Mutating a minibinder against MraZ

The starting design is a 71-residue minibinder that lays two helices and their connecting loop against the transcriptional regulator MraZ from a Clostridiales bacterium. All structures and binding verdicts here come from computation, not measurement.

Target: MGRDGKEWDAGVLYGEFRHTVDDKGRLSLPAKFRSKLGERVVVSKGVDKCLYVYSLKVFEAVVERLEEHASSQKEFRDFLRFFLAGSYDTEVDGHGRILIQAGHREYAGLQRDVVVIGISHRAEIWDAATYDASEETARSNFAAVAEKVDFRL

Starting binder: MSEIEEELEELEEKLEKMMEQLIEFIKEMKKKNGVDPPDKFSEDDQRAFRIYAQEFIDLVIAEIVLEEEEQ

Computed backbone of the complex, before any changes:
């Protein structure tokens, strides 16, 4: 094990920040997220039309655990392939920007204005119009459904 | 048993249940979609796939974080 002396950074990401994607597909990360995410991040396709951003360290740890399960279960190998195929790593440049690939911009419907959200171990990137519409719908649905949902780890 | 050990045991139980659900979901997707890779599934099926993935990943991260607290 080549990890003696390493400490996994469990820093919490939170908050909502409004930014823009430039014409080259670059997006500045909120300054508060940069130290927690580090110099390389992984961008994945989110459950809804959004993108998830993980630090490379967190992503690698998750993949390692998934591979342990995949070694004994072919269904997990299929799952892992799908998850990895929708992910790519990229550098955080000297100005705190990451490149969002064209395919991922298309998936999330990113135009120009975006919302970047910290949710514990990841950031999420949403098209601002999509986020604002989704937040309104979620607020309505959440009030109706909240008593039925058991949030446990 | 310490509080952390109890929490880890609970997370492991949740992970096992989620893993069983994911396996059953994947088997259903193969029955429905044949040998097609998941990126060929309907948008609803792909979203369901991502929901299971997200829930599993969140539990894995919670376990990793809790294991580091135990150090």
């Amino acid at each position: 094990m080549g990890r003696d002396g390493k400490e996994w950074d469990a820093g919490v990401l939170y908050g909502e920040f409004r930014h823009t994607v430039d014409d080259k597909g670059r997006l500045s990360l909120p300054a508060k997220f940069r130290s927690k995410l580090g110099e390389r991040v992984v961008v994945s396709k989110g459950v809804d039309k959004c993108l998830y951003v993980y630090s490379l360290k967190v992503f690698e740890a998750v993949v390692e655990r998934l591979e342990e399960h995949a070694s004994s279960q072919k269904e997990f190998r299929d799952f892992l392939r799908f998850f990895l195929a929708g992910s790519y790593d990229t550098e955080v440049d000297g100005h705190g920007r990451i490149l969002i690939q064209a395919g991922h911009r298309e998936y999330a419907g990113l135009q120009r204005d975006v919302v970047v959200i910290g949710i514990s171990h990841r950031a999420e990137i949403w098209d601002a119009a999509t986020y604002d519409a989704s937040e309104e719908t979620a607020r309505s649905n959440f009030a109706a459904v909240a008593e039925k949902v058991d949030f446990r780890l | 048993m310490s509080e952390i050990e109890e929490e880890l045991e609970e997370l492991e139980e949740k992970l096992e249940k989620m893993m069983e659900q994911l396996i059953e979901f994947i088997k259903e997707m193969k029955k429905k979609n044949g040998v097609d890779p998941p990126d060929k599934f309907s948008e609803d099926d792909q979203r369901a796939f991502r929901i299971y993935a997200q829930e599993f990943i969140d539990l894995v991260i919670a376990e990793i974080v809790l294991e580091e607290e135990e150090q």

Helix 1 lies along target H69 to F79, and the loop touches target F82. Helix 2 runs from target V47 past F83 to R65, forming salt bridges along the way. Mutations always refer to the binder, and the baseline is the best design so far.

Problem. Loop residue P38 touches target F82, and A53 in helix 2 touches target F79. Is predicted binding preserved in P38→L + A53→Q?

Solution. Preserved and improved, so this becomes the baseline. L38 stays on F82, Q53 reaches target F83, and binder Q54 gains a hydrogen bond to target R122. Longer side chains may fill this aromatic patch better, though neither mutation can be credited alone.

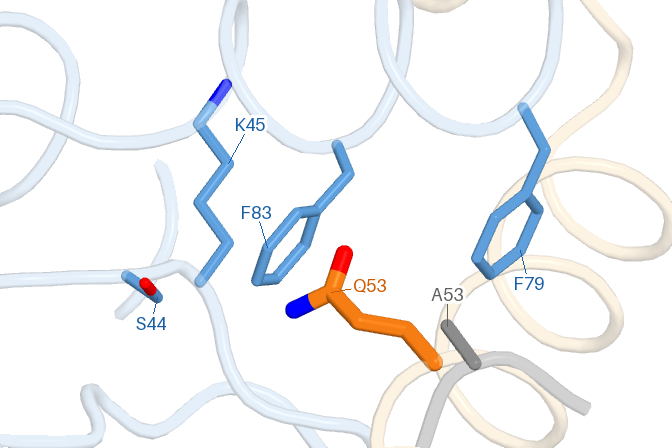
A53→Q near target K45, F79 and F83, with the old side chain gray, the new one orange and target residues blue. Each close-up shows one of several predicted models, with close polar atoms joined by dashes; the discussion ignores those that don't recur across predictions.

Problem. R50 in helix 2 lies against target K45, G46, V47 and Y107. Is it correct that R50→T outperforms the baseline in predicted binding?

Solution. Incorrect; it underperforms and is dropped. Threonine keeps only G46 and V47, and is probably too short to cover this site.

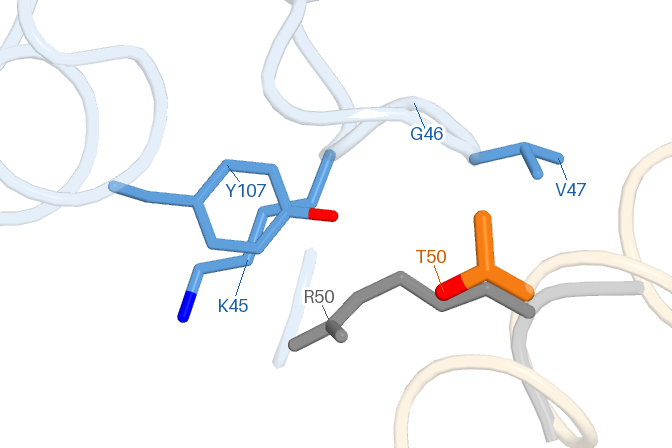
R50→T with target K45, G46, V47 and Y107.

Problem. The same R50 holds its positive charge close to target K45. Does R50→Y improve modelled binding over the baseline?

Solution. Yes, and it is carried forward. Tyrosine keeps all four of arginine's partners, and binder Q53 gains a hydrogen bond to the K45 backbone. The ring likely supplies the reach without the charge repulsion.

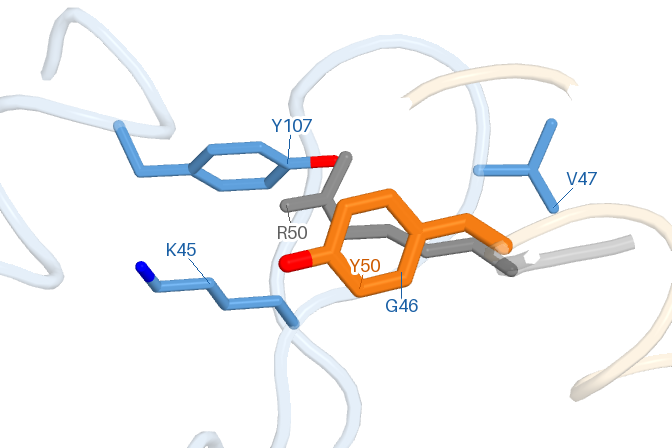
R50→Y with target K45, G46, V47 and Y107.

Problem. F56 in helix 2 contacts target L66, F76 and F79. How does F56→S alter the predicted interaction?

Solution. It leaves it about the same, and the baseline stands. Serine only grazes L66 and F79, but binder L15, F49 and V60 pick up contacts that may compensate.

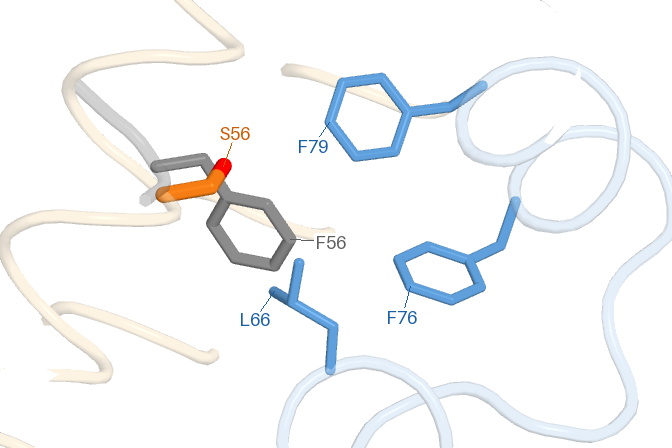
F56→S with target L66, F76 and F79.

Problem. L38 in the loop rests on target F82. Does L38→M weaken or strengthen predicted binding?

Solution. Neither, so leucine stays. Methionine also meets F82, suggesting that either hydrophobic side chain serves.

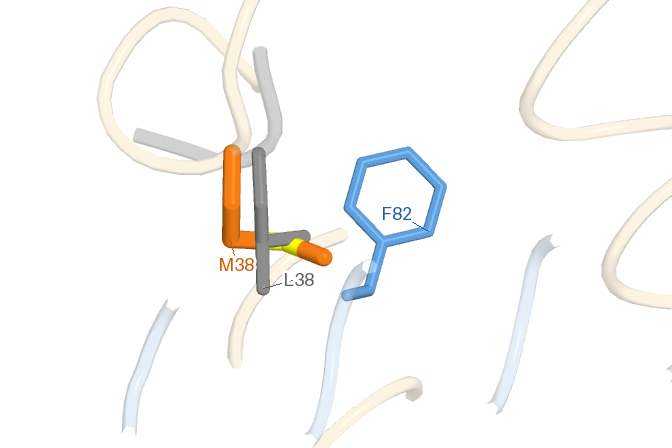
L38→M with target F82.

Problem. K30 in helix 1 forms a salt bridge with target D78, near target K74. V60 in helix 2 touches target V62 and R65. Is predicted binding preserved in K30→R + V60→T?

Solution. Preserved and improved, giving a new baseline. R30 keeps the salt bridge and reaches target F82, while T60 keeps valine's partners. Binder Q54 regains a hydrogen bond to target R122 that it lost with R50→Y. Arginine's broad tip may help, but its share is not isolated.

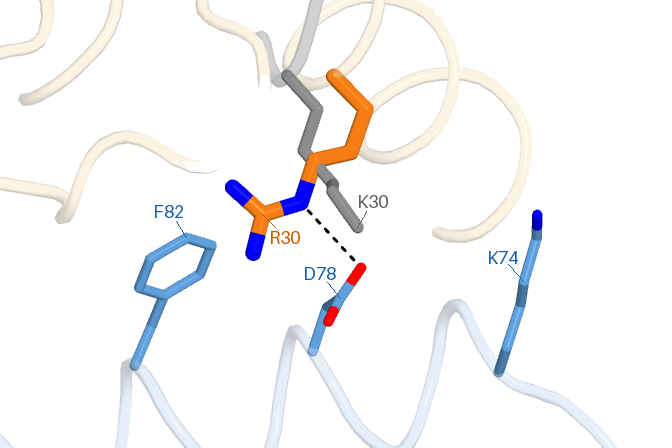
K30→R with target K74, D78 and F82.

Problem. M19 in helix 1 touches target H69 and F76. In helix 2, F49 touches target F79 and F82, and F56 touches target L66, F76 and F79. Is M19→I + F49→L + F56→L expected to outperform the baseline?

Solution. Yes, and all three are kept. I19 retains both partners, L49 keeps only F82, and L56 only F79. Binder E12 gains a hydrogen bond to H69. Smaller aliphatic groups may fit the target's rings more comfortably, though the contacts alone do not explain the gain.

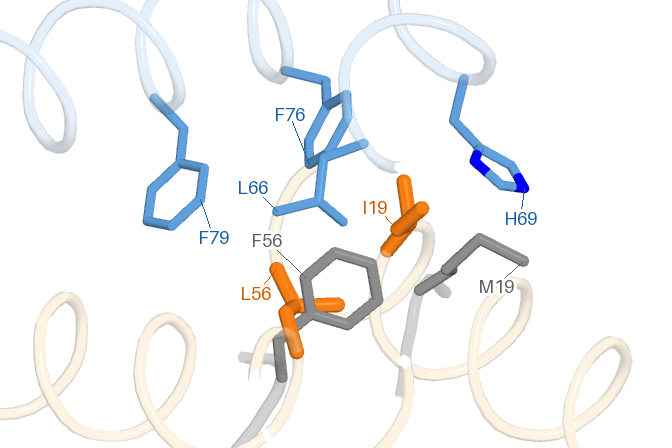
M19→I + F56→L with target L66, H69, F76 and F79.

Problem. K32 in helix 1 has no lasting target contact. In helix 2, Q54 hydrogen-bonds to target Y52 and R122, and I64 touches target A61 and R65. Does K32→E + Q54→L + I64→Y improve predicted binding?

Solution. No, it declines sharply, and the variant is discarded. No reliable binding pose emerges. Leucine cannot make glutamine's hydrogen bonds, a plausible cause, though three residues change at once.

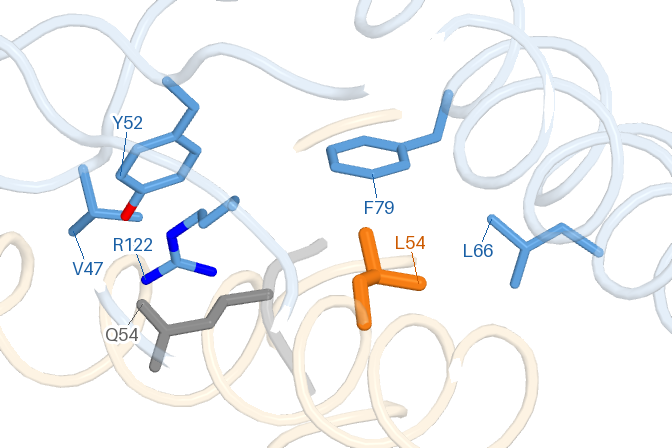
Q54→L with target V47, Y52, L66, F79 and R122.

Problem. D39 in the loop touches target F82, and I57 in helix 2 sits against target Y54, V62 and F83. How does D39→S + I57→V alter the modelled interaction?

Solution. It is essentially unaltered, and the baseline stays. S39 hardly reaches F82, while valine keeps all three partners and seems large enough for that hydrophobic site.

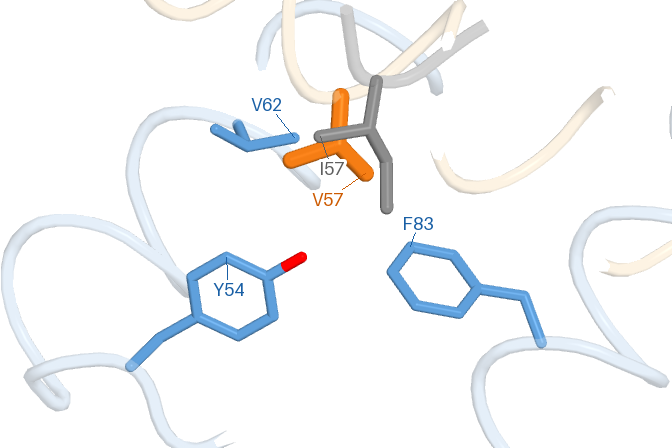
I57→V with target Y54, V62 and F83.

Problem. L22 in helix 1 leans on target F76 and F79. Does L22→F weaken or strengthen predicted binding?

Solution. It weakens it, so leucine stays. Phenylalanine meets the same rings, but binder L38 loses target D78 and binder I64 loses target R65. The extra bulk may shift how the binder sits.

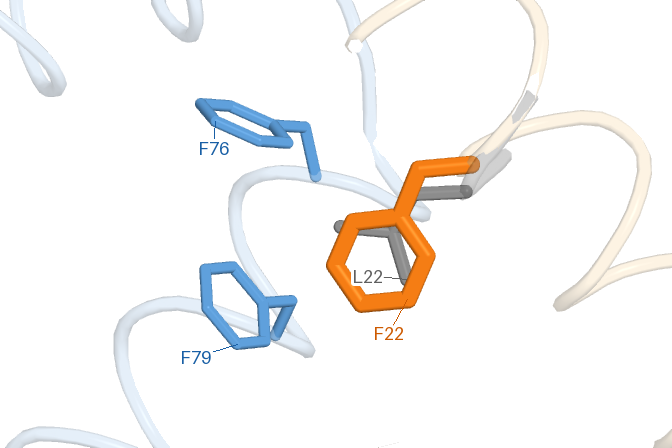
L22→F with target F76 and F79.

Problem. In helix 2, E43 and R47 form salt bridges with target K49 and D48 respectively, and L49 touches target F82. Is predicted binding preserved in E43→M + R47→Q + L49→T?

Solution. No, it is greatly reduced, and the variant is dropped. Its placement on the target becomes uncertain. Removing both charges and a hydrophobic contact together may be too much; no single cause can be assigned.

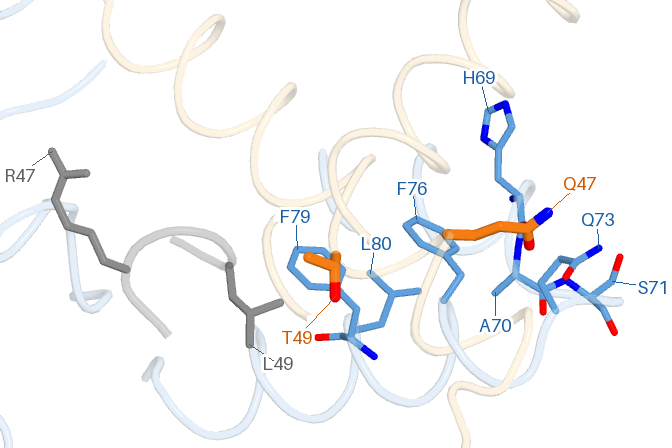
R47→Q + L49→T, overlaid on the baseline pose, with target H69, F76, F79 and L80.

Problem. E20 in helix 1 makes no consistent target contact, while I64 touches target A61 and R65. Is it correct that E20→Q + I64→Y outperforms the baseline in predicted binding?

Solution. Incorrect; it is on par and not adopted. Q20 stays clear, Y64 keeps only A61, and binder E63 pairs with R65. Tyrosine is tolerated here, which points the earlier triple mutant's collapse toward Q54→L or K32→E.

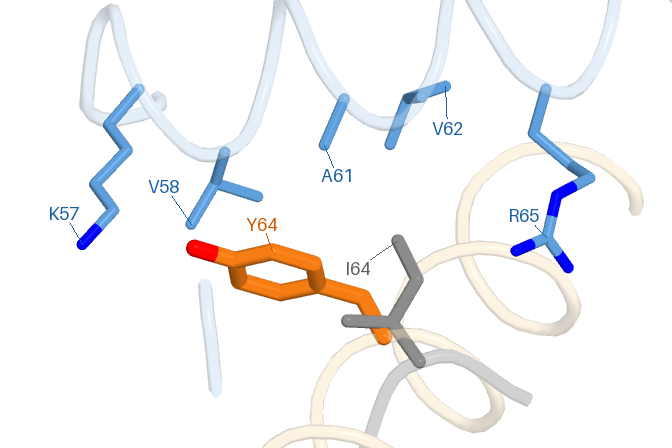
I64→Y with target A61, V62 and R65.

Problem. E43 pairs with target K49, and I57 contacts target Y54, V62 and F83. Does E43→D + I57→V improve computed binding?

Solution. No, it is level, and the baseline holds. Valine again keeps its partners. The shorter aspartate loses the salt bridge, which appears dispensable, though binder E63 gains one with target R65.

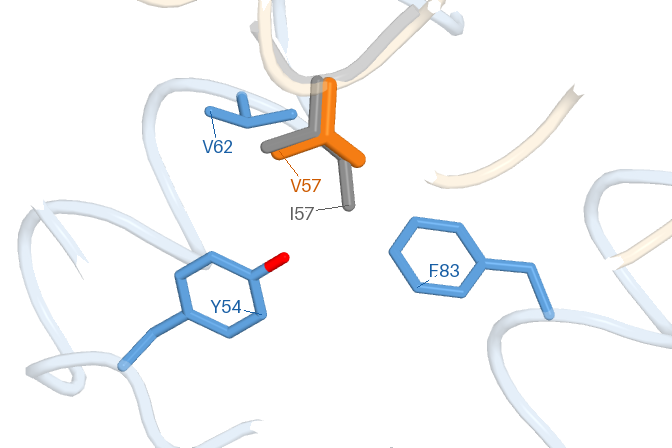
I57→V with target Y54, V62 and F83.

Problem. In helix 2, I51 touches target V47, and V65 just brushes target H121. How does I51→K + V65→I alter the predicted interaction?

Solution. It changes little, so neither is kept. Lysine still meets V47, probably through its hydrocarbon stem, and I65 sits more fully on H121 without evident benefit.

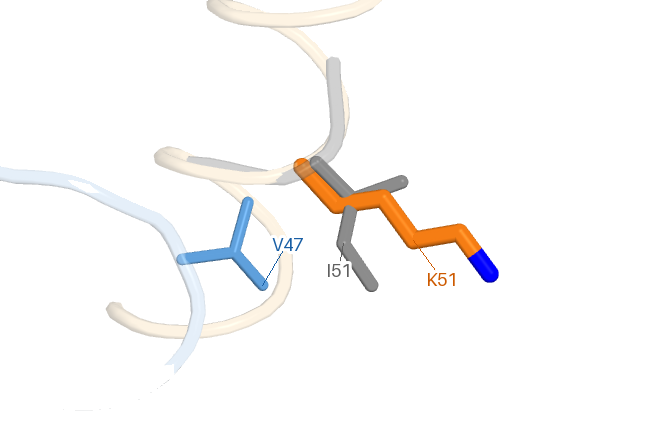
I51→K with target V47.

Problem. I57 contacts target Y54, V62 and F83, I64 contacts target A61 and R65, and V65 grazes target H121. Does I57→V + I64→Y + V65→I weaken or strengthen predicted binding?

Solution. Neither, and the baseline remains. V57 keeps its partners, Y64 loses R65, and I65 rests on H121. This end of helix 2 seems tolerant of modest changes in size.

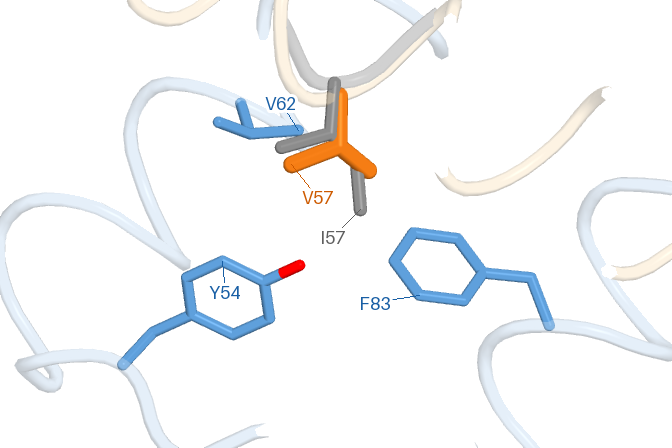
I57→V with target Y54, V62 and F83.

Problem. L22 touches target F76 and F79, while R47 touches target V47 and pairs with target D48. Is predicted binding preserved in L22→A + R47→M?

Solution. Yes, essentially preserved, though the variant is not adopted. A22 loses contact, but binder I26, L49 and Y52 close in on F79. M47 lies against V47 and D48 without a salt bridge. Position 22 apparently tolerates shrinking better than enlarging.

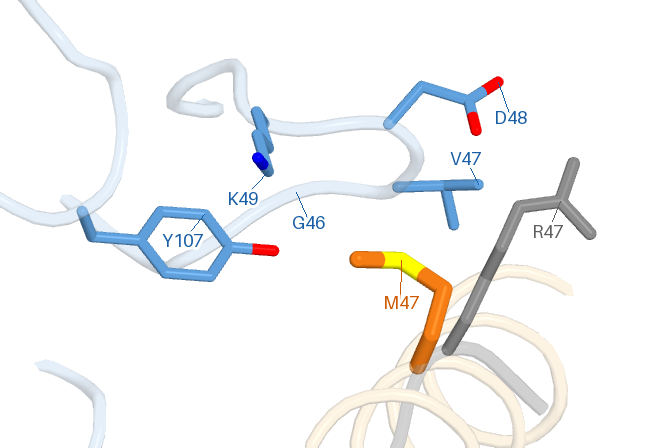
R47→M with target V47, D48 and K49.

The best design carries M19→I + K30→R + P38→L + F49→L + R50→Y + A53→Q + F56→L + V60→T. Its interface is confidently modelled, and its predicted binding is far better than the start's.

Final binder: MSEIEEELEELEEKLEKMIEQLIEFIKEMRKKNGVDPLDKFSEDDQRALYIYQQELIDLTIAEIVLEEEEQ

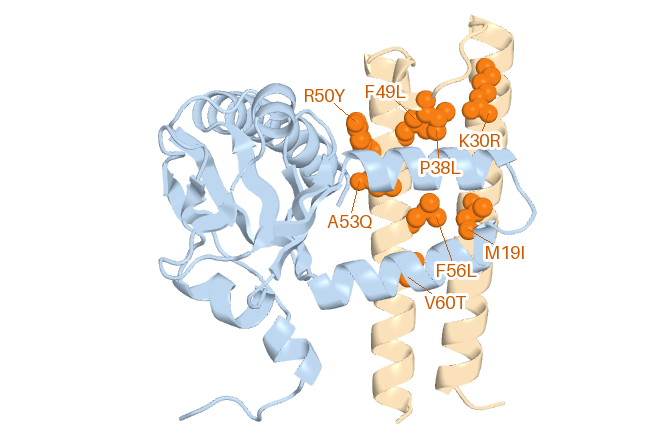
The final complex, with the target pale blue, the binder pale orange and side chains that differ from the start as orange spheres.

The predictions favor covering target F76, F79, F82 and F83 with medium-sized aliphatic side chains at binder positions 19, 22, 38, 49, 56 and 57. The clearest single gain is tyrosine at binder 50, spanning target K45 to Y107. The favored polar arrangement has binder Q53 on the target K45 backbone, binder Q54 on target Y52 and R122, and binder R30 and D58 paired with target D78 and R122 respectively, although none is tested alone.

The predictions disfavor threonine at binder 50 and phenylalanine at binder 22. They also suggest caution about making binder 54 hydrophobic, or removing the charges at binder 43 and 47 together while making 49 polar.